# A nanobody against a DUF2249 domain

The surface covered by this nanobody lay across two helices and the neighbouring loops of a DUF2249 domain-containing protein from Campylobacterota. Prolines, leucines and a phenylalanine formed its nonpolar centre, with acidic side chains along one edge and histidines and a lysine along another. All structures and outcomes described here were computed, and none came from a binding experiment.

Target sequence: MSEFTKIDLDARALEHPKPLEQAIRALRELNDENYLYMLHRKNPIPFIDLASEQGFQTLSREDETGNWHILIAKNPSVTLEELLRV

Starting nanobody (VHH) sequence: QVQLVESGGGLVQAGGSLRLSCAASGFTDIILASAWFRRAPGKEREFVAAILSASGTAYYADSVKGRFTISRDHAKNTVSLQMNSLRPEDTAVYYCAATTLVDLDFDNGGDYLYWGQGTRVTVSA

The predicted pose of the binder on its target:
Amino acid sequence: MSEFTKIDLDARALEHPKPLEQAIRALRELNDENYLYMLHRKNPIPFIDLASEQGFQTLSREDETGNWHILIAKNPSVTLEELLRV
Amino acid sequence: QVQLVESGGGLVQAGGSLRLSCAASGFTDIILASAWFRRAPGKEREFVAAILSASGTAYYADSVKGRFTISRDHAKNTVSLQMNSLRPEDTAVYYCAATTLVDLDFDNGGDYLYWGQGTRVTVSA
Repeated sequence: MSEFTKIDLDARALEHPKPLEQAIRALRELNDENYLYMLHRKNPIPFIDLASEQGFQTLSREDETGNWHILIAKNPSVTLEELLRV
Repeated sequence: QVQLVESGGGLVQAGGSLRLSCAASGFTDIILASAWFRRAPGKEREFVAAILSASGTAYYADSVKGRFTISRDHAKNTVSLQMNSLRPEDTAVYYCAATTLVDLDFDNGGDYLYWGQGTRVTVSA
């Protein structure tokens, strides 16, 4: 399996506008060799919507403690479900 | 300065239609979602409709589903609410709202950062 570099973004303790600023920066840094793994207290539907409309793959999943895991990748060969840690 | 300005309110007979508009200006961050809320006399503010800016995916309160349509004109930076088959219970001040938050409960007014002053809609029997 190809190994992809993880960009970690833990937004759970961040207050506006930090989550937006960091999330947008992460999208700009995405390339064929990395992916974004974001943790958040809520499902960031507007952010996922933005990423999906730019052509990125997206996956979000709530874990047992109510935290949300959001994965975004540019490379269509990435299988996001395999990178998910829930 | 960030502004949301509603227009299109007025008096209409039951069964009629109105189109509300909301013009956004002065935003330095990307608007990620927009919504309409309403407040009827003596009642709490309630959710009407929301739209995601990128995809145009829309969400509606059950009470307006099938009668109201929210839409966005990205080029003009406006959000509209087409209200058909109006009923007296739709009488309210209608507020446009917007958010730049990456996360949102779309029917929770507290997640919207920017609000217009409202436009009054009166539906007569």

Residues were numbered sequentially along each chain, without an antibody numbering scheme. At the centre, the binder's Leu32, Leu52 and Leu104 gathered around target Pro46, while its Asp29 and Val102 met target Leu20. The binder's Ala54 and Ser55 faced the acidic edge, target Asp49 and Glu53. Its CDR3 loop also reached target His16, His40 and Lys42.

Each mutant carried one swap and was compared with the parent sequence, meaning the best design up to that point.

## The nonpolar centre and its margin

The CDR2 swap L52N scored below the parent sequence and was dropped. Binder Leu52 had rested against target Pro46 and Asp49, whereas the mutant could not be placed reliably on the target. Asparagine is close to leucine in size, so its polar amide was probably a poor substitute for hydrocarbon beside the proline ring.

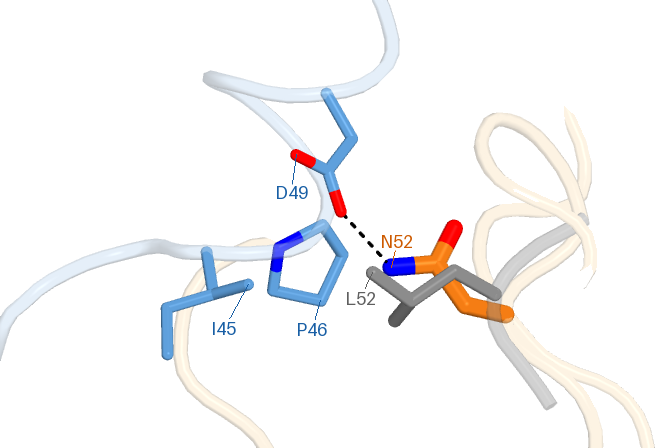
L52N is shown with the old side chain in gray, the new one in orange, and target Ile45, Pro46 and Asp49 in blue. In every panel, a dashed line is a polar contact in that particular model; a bond that most other predictions lack is treated as absent in the text.

With V102K in CDR3, computed binding went down, and valine stayed. Binder Val102 had nestled against target Pro19, Leu20 and Phe47, with a main-chain hydrogen bond to Phe47. The lysine mutant gave no dependable binding geometry, plausibly because burying a charge among these nonpolar groups costs hydration and offers little in return.

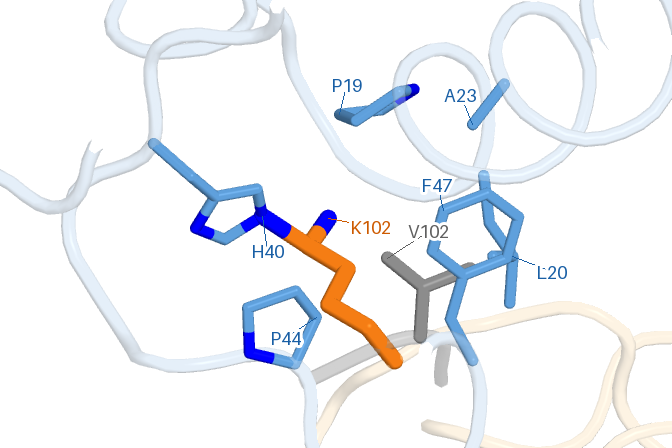
V102K is shown with target Pro19, Leu20, Ala23, His40, Pro44 and Phe47.

L113M, further along CDR3, scored about level with the parent sequence and was not adopted. Methionine lay against target His16 as leucine had, suggesting that either flexible nonpolar side chain could serve there. Binder Asp103 also gained a backbone hydrogen bond with target Lys42, without evident net benefit.

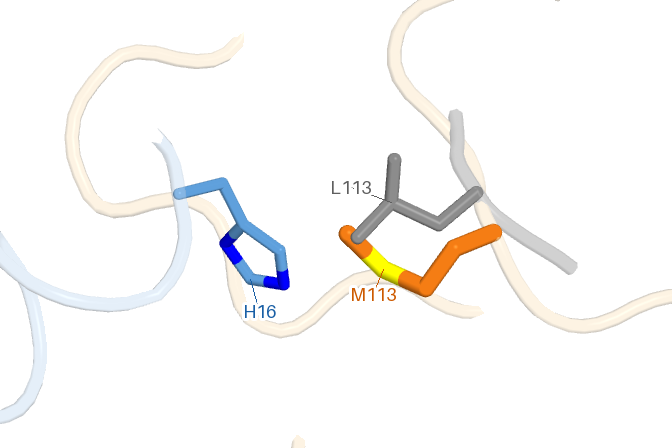
L113M is shown beside target His16.

The CDR3 mutant L104Y underperformed in silico and was set aside. Binder Leu104 had touched target Pro46, but with tyrosine the model no longer settled on a trustworthy complex. Although aromatic rings often stack well on proline, this one may have been too long or too rigid for the space.

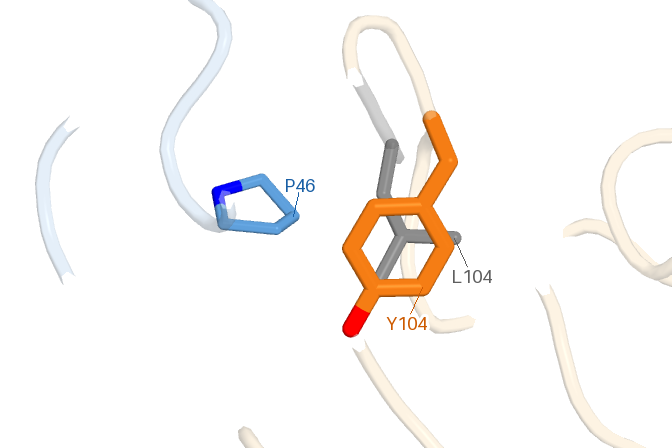
L104Y is shown beside target Pro46.

## CDR2 and the acidic edge

S55N was expected to be a weaker binder than the parent sequence, so serine was retained. Binder Ser55 had formed both backbone and side-chain hydrogen bonds with target Asp49 while leaning on Glu53. The mutant's placement was uncertain. Asparagine can also donate hydrogen bonds, but its donor sits further from the backbone and may not have matched this close arrangement.

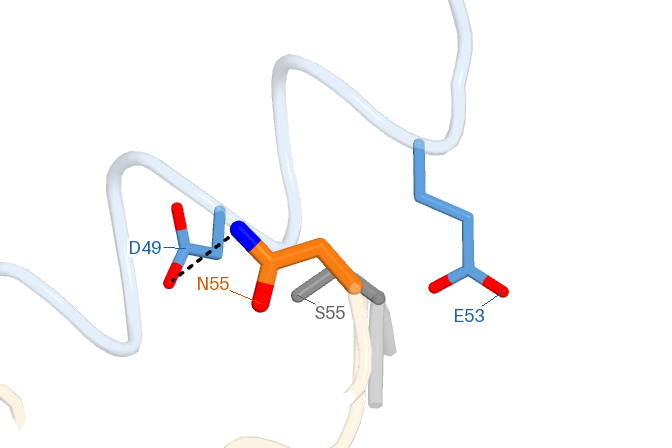
S55N is shown with target Asp49 and Glu53.

The modelled interface also deteriorated with S55D, which was discarded. No convincing arrangement replaced the hydrogen bonds between binder Ser55 and target Asp49. Aspartate lacks the donor hydroxyl, and its negative charge was likely unwelcome beside the carboxylates of target Asp49 and Glu53.

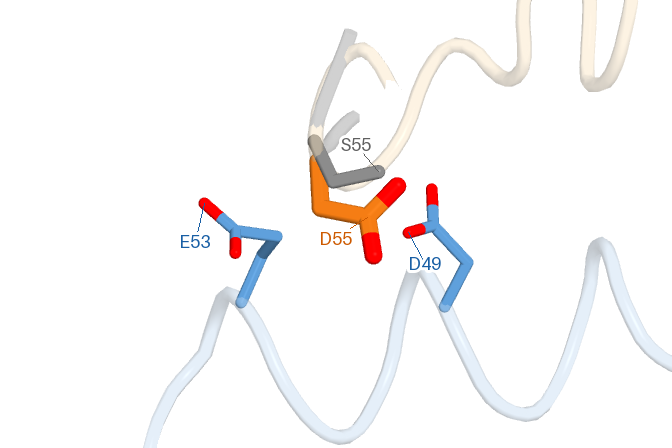
S55D, laid onto the pose of the earlier design, is shown with target Asp49 and Glu53.

S53P left computed binding essentially unchanged and was not carried forward. Binder Ser53 had only grazed target Asp49, and proline made no persistent contact. Next door, binder Ala54 lost its backbone hydrogen bond to Asp49, which suggested that this bond was either dispensable or compensated for.

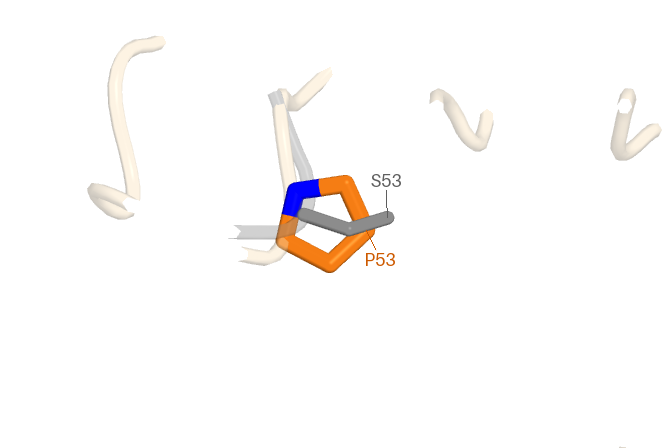
S53P is shown with no target residue near enough to be drawn.

S53I outperformed the parent sequence in silico and took its place. Like proline, isoleucine had no lasting contact with the target, and binder Ala54 again lost its backbone hydrogen bond to target Asp49. The contacts at this position therefore did not explain the gain. An effect on the shape or internal packing of the loop was one possibility.

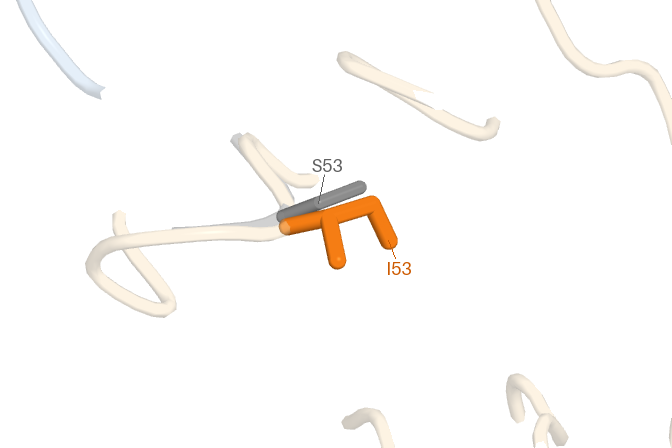
S53I is shown alone, as no target residue lay close enough to be drawn.

## The charged edges and the helix between them

D105W, made on the parent sequence that now carried Ile53, scored far below it and was rejected. In that parent, Asp105 of the binder's CDR3 formed a salt bridge with target Lys42. Tryptophan removed the charge and introduced a large ring system, and the mutant had no well-defined position on the target. Either change could have contributed.

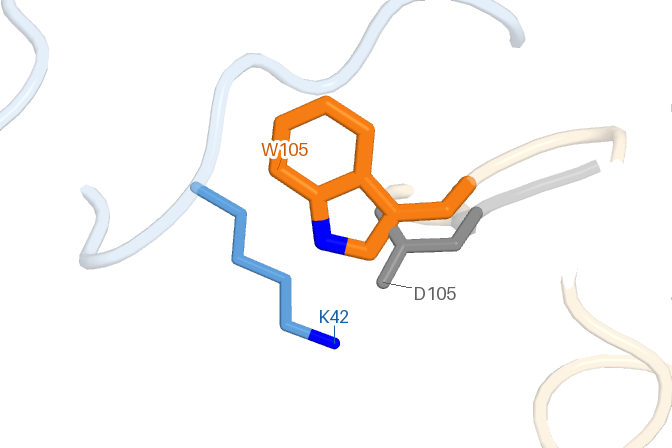
D105W is shown beside target Lys42.

Computed binding fell sharply with S55T, and serine again stayed. Threonine keeps a hydroxyl like the one that binder Ser55 offered to target Asp49, yet no reliable complex emerged. Its extra methyl group may have crowded the loop or turned the hydroxyl away, implying that a suitable functional group was not enough without a suitable shape.

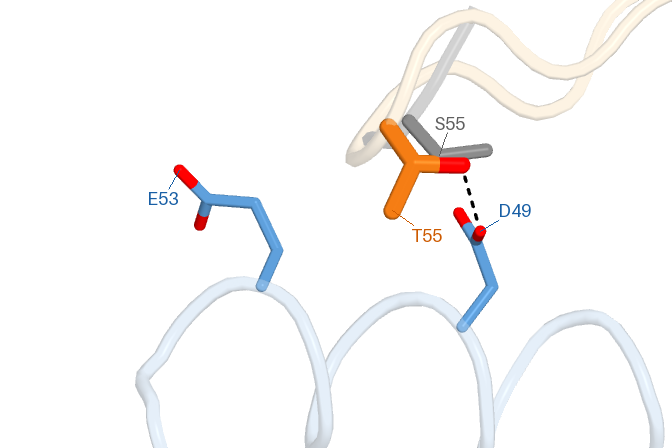
S55T is shown with target Asp49 and Glu53.

The CDR1 mutant L32V was expected to be a much weaker binder and was not kept. Binder Leu32 had spanned target Pro46 and Leu50 in the parent sequence, while the contacts of valine could not be established. Being shorter by a carbon and branched nearer the backbone, valine probably could not reach across this patch.

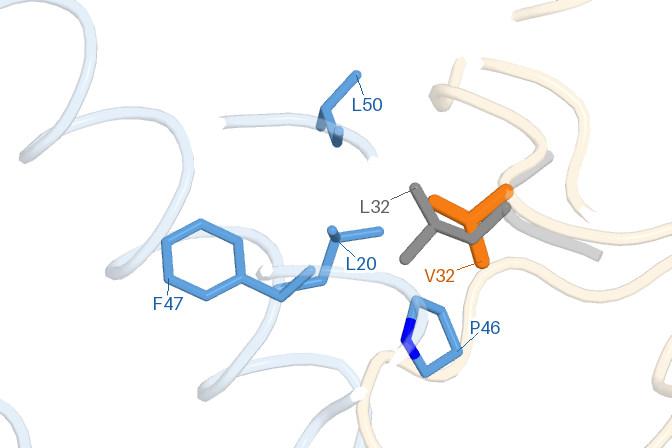
L32V is shown with target Leu20, Pro46, Phe47 and Leu50.

D105Q underperformed in silico, leaving the parent sequence unchanged. The salt bridge from binder Asp105 to target Lys42 disappeared, and glutamine found no regular partner on the target. Together with the larger loss for tryptophan, this suggested that the negative charge mattered and that bulk carried a further penalty.

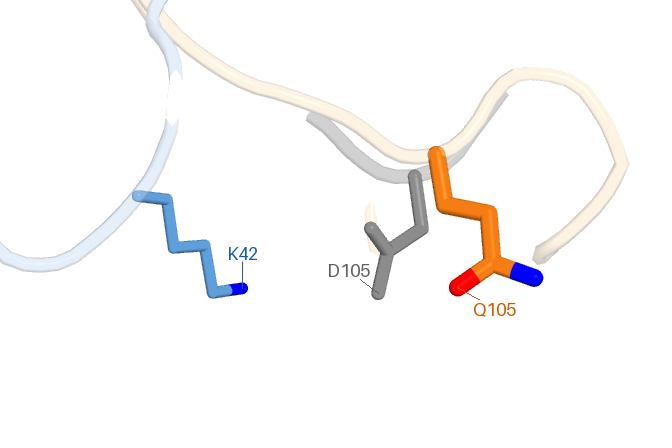
D105Q is shown beside target Lys42.

S55K scored below the parent sequence and was passed over. Lysine kept the backbone hydrogen bond to target Asp49, lay along Asp49 and Glu53, and added a hydrogen bond to target Ser52. Binder Ala54 also regained its backbone bond to Asp49. However, the serine side chain's bond to Asp49 was gone, and lysine formed no salt bridge despite its acidic surroundings. The new contacts apparently did not make up for a short, well-placed hydroxyl.

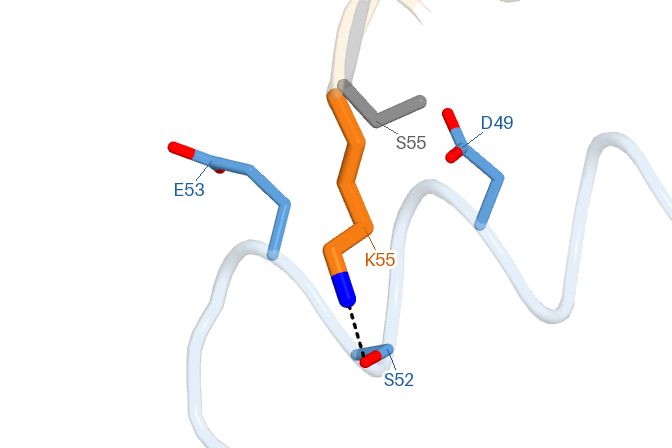
S55K is shown with target Asp49, Ser52 and Glu53.

With S55H, the modelled interface deteriorated severely, and the swap was dropped. The close fit of binder Ser55 against target Asp49 and Glu53 gave way to an unresolved binding mode. Histidine can donate a hydrogen bond, but its rigid ring was probably too large to do so from the same place.

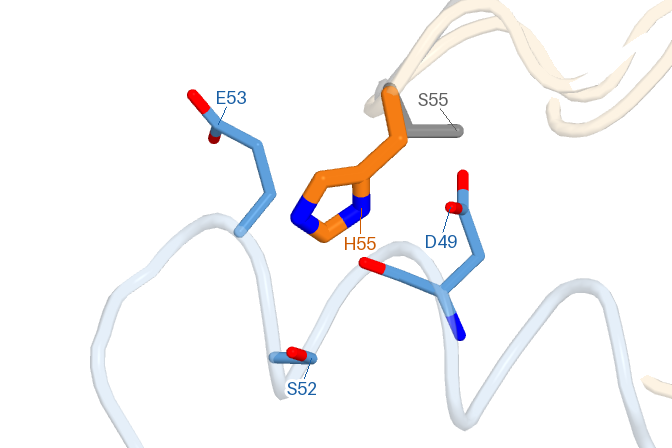
S55H is shown with target Asp49, Ser52 and Glu53.

S55E likewise scored far below the parent sequence and was discarded. Where binder Ser55 had donated a hydrogen bond to target Asp49, glutamate presented another carboxylate, and the model yielded no credible complex. Charge repulsion, as proposed for aspartate, may have compounded the loss of the small hydroxyl group.

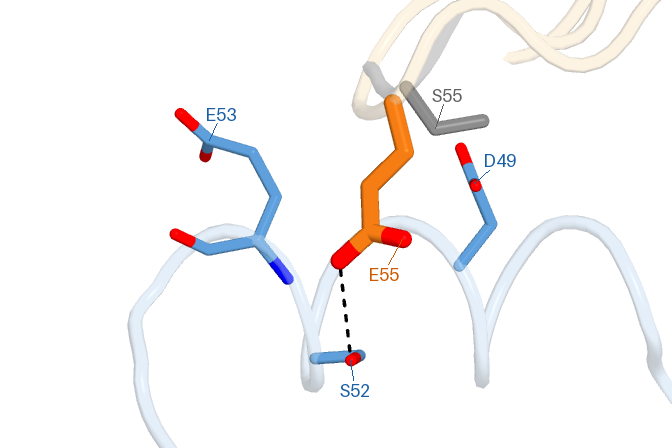
S55E is shown with target Asp49, Ser52 and Glu53.

A54K sent computed binding steeply down, so alanine remained. Binder Ala54 had been tucked against target Asp49, Leu50 and Glu53, and the lysine mutant could not be positioned with any certainty. The nearby acids might have attracted a positive charge, but a site fitted to a methyl group probably had no room for so long a chain.

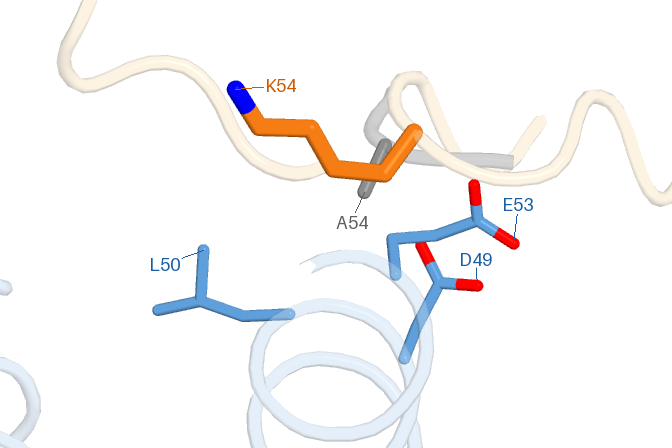
A54K is shown with target Asp49, Leu50 and Glu53.

## Packing around the target's prolines

L52F was expected to be a weaker binder and was not retained. Binder Leu52 had contacted target Pro46 and Asp49, whereas phenylalanine met Ile45 and Asp49. Elsewhere, binder Ser55 lost touch with target Glu53, and binder Asp103 lost its hydrogen bond to target His40. The larger ring seemed to disturb the fit well beyond its own site.

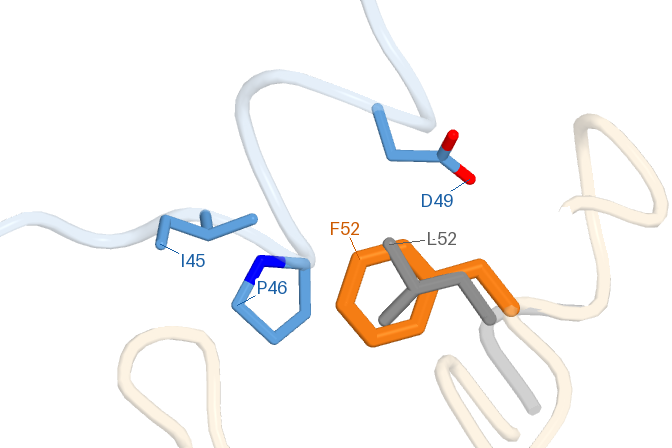
L52F is shown with target Ile45, Pro46 and Asp49.

The modelled interface improved with L104V, which joined Ile53 in the parent sequence. Valine touched target Pro46 just as leucine had, so no new partner accounted for the gain. Given the poorer result with tyrosine, a compact side chain may have sat more comfortably against the proline.

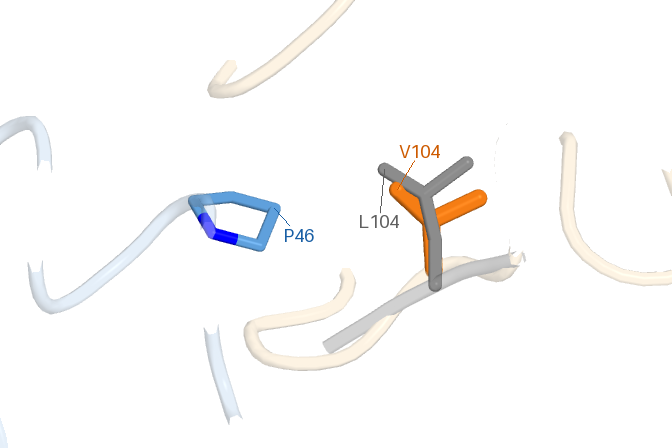
L104V is shown beside target Pro46.

Computed binding went up with V102I, and this swap was also kept. Isoleucine preserved the contacts that binder Val102 made in the parent sequence, with target Pro19, Leu20, Pro44 and Phe47, and binder Phe106 gained a contact with target Pro46. The extra carbon probably filled the nonpolar hollow more completely, without the charge that lysine had brought.

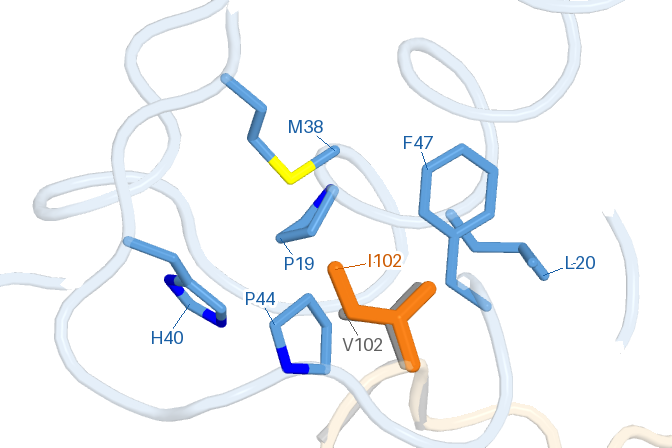
V102I is shown with target Pro19, Leu20, Met38, His40, Pro44 and Phe47.

## The interface as a whole

The highest-ranked design combined S53I, L104V and V102I. It scored far above the starting nanobody, and its interface was predicted with confidence.

Final sequence: QVQLVESGGGLVQAGGSLRLSCAASGFTDIILASAWFRRAPGKEREFVAAILIASGTAYYADSVKGRFTISRDHAKNTVSLQMNSLRPEDTAVYYCAATTLIDVDFDNGGDYLYWGQGTRVTVSA

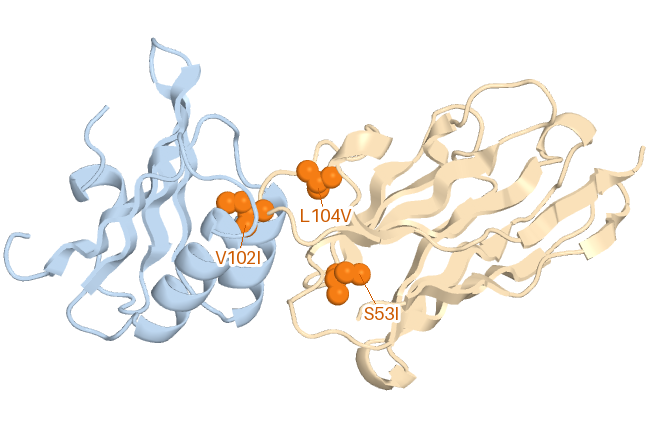
The whole final complex is shown with the target in pale blue, the binder in pale orange, and the side chains that differ from the start as orange spheres.

Over the target's nonpolar centre, the predictions favored aliphatic side chains of closely matched size. These were leucines at binder positions 32 and 52, against target Pro46, and isoleucine at 102, against target Pro19, Leu20, Pro44 and Phe47. Isoleucine at binder position 53 and valine at 104 were also preferred, although neither was a steady contact in the final complex. Position 113, beside target His16, accepted leucine or methionine.

At the edges, the predictions favored small residues opposite the target's acids and acidic residues opposite its lysine. Binder Ala54 and Ser55 lay close against target Asp49 and Glu53, and serine ranked above every replacement tried. Binder Asp105 and Asp111 formed salt bridges with target Lys42, while binder Asp103 hydrogen-bonded to target His40 and Lys42.

The binder changes to avoid, on these predictions, were polar or charged groups at 52 and 102, aromatic rings at 52 and 104, a shorter side chain at 32, and loss of the negative charge at 105. Added bulk at 54 or 55 was also disfavored, even when it brought a charge complementary to the target's.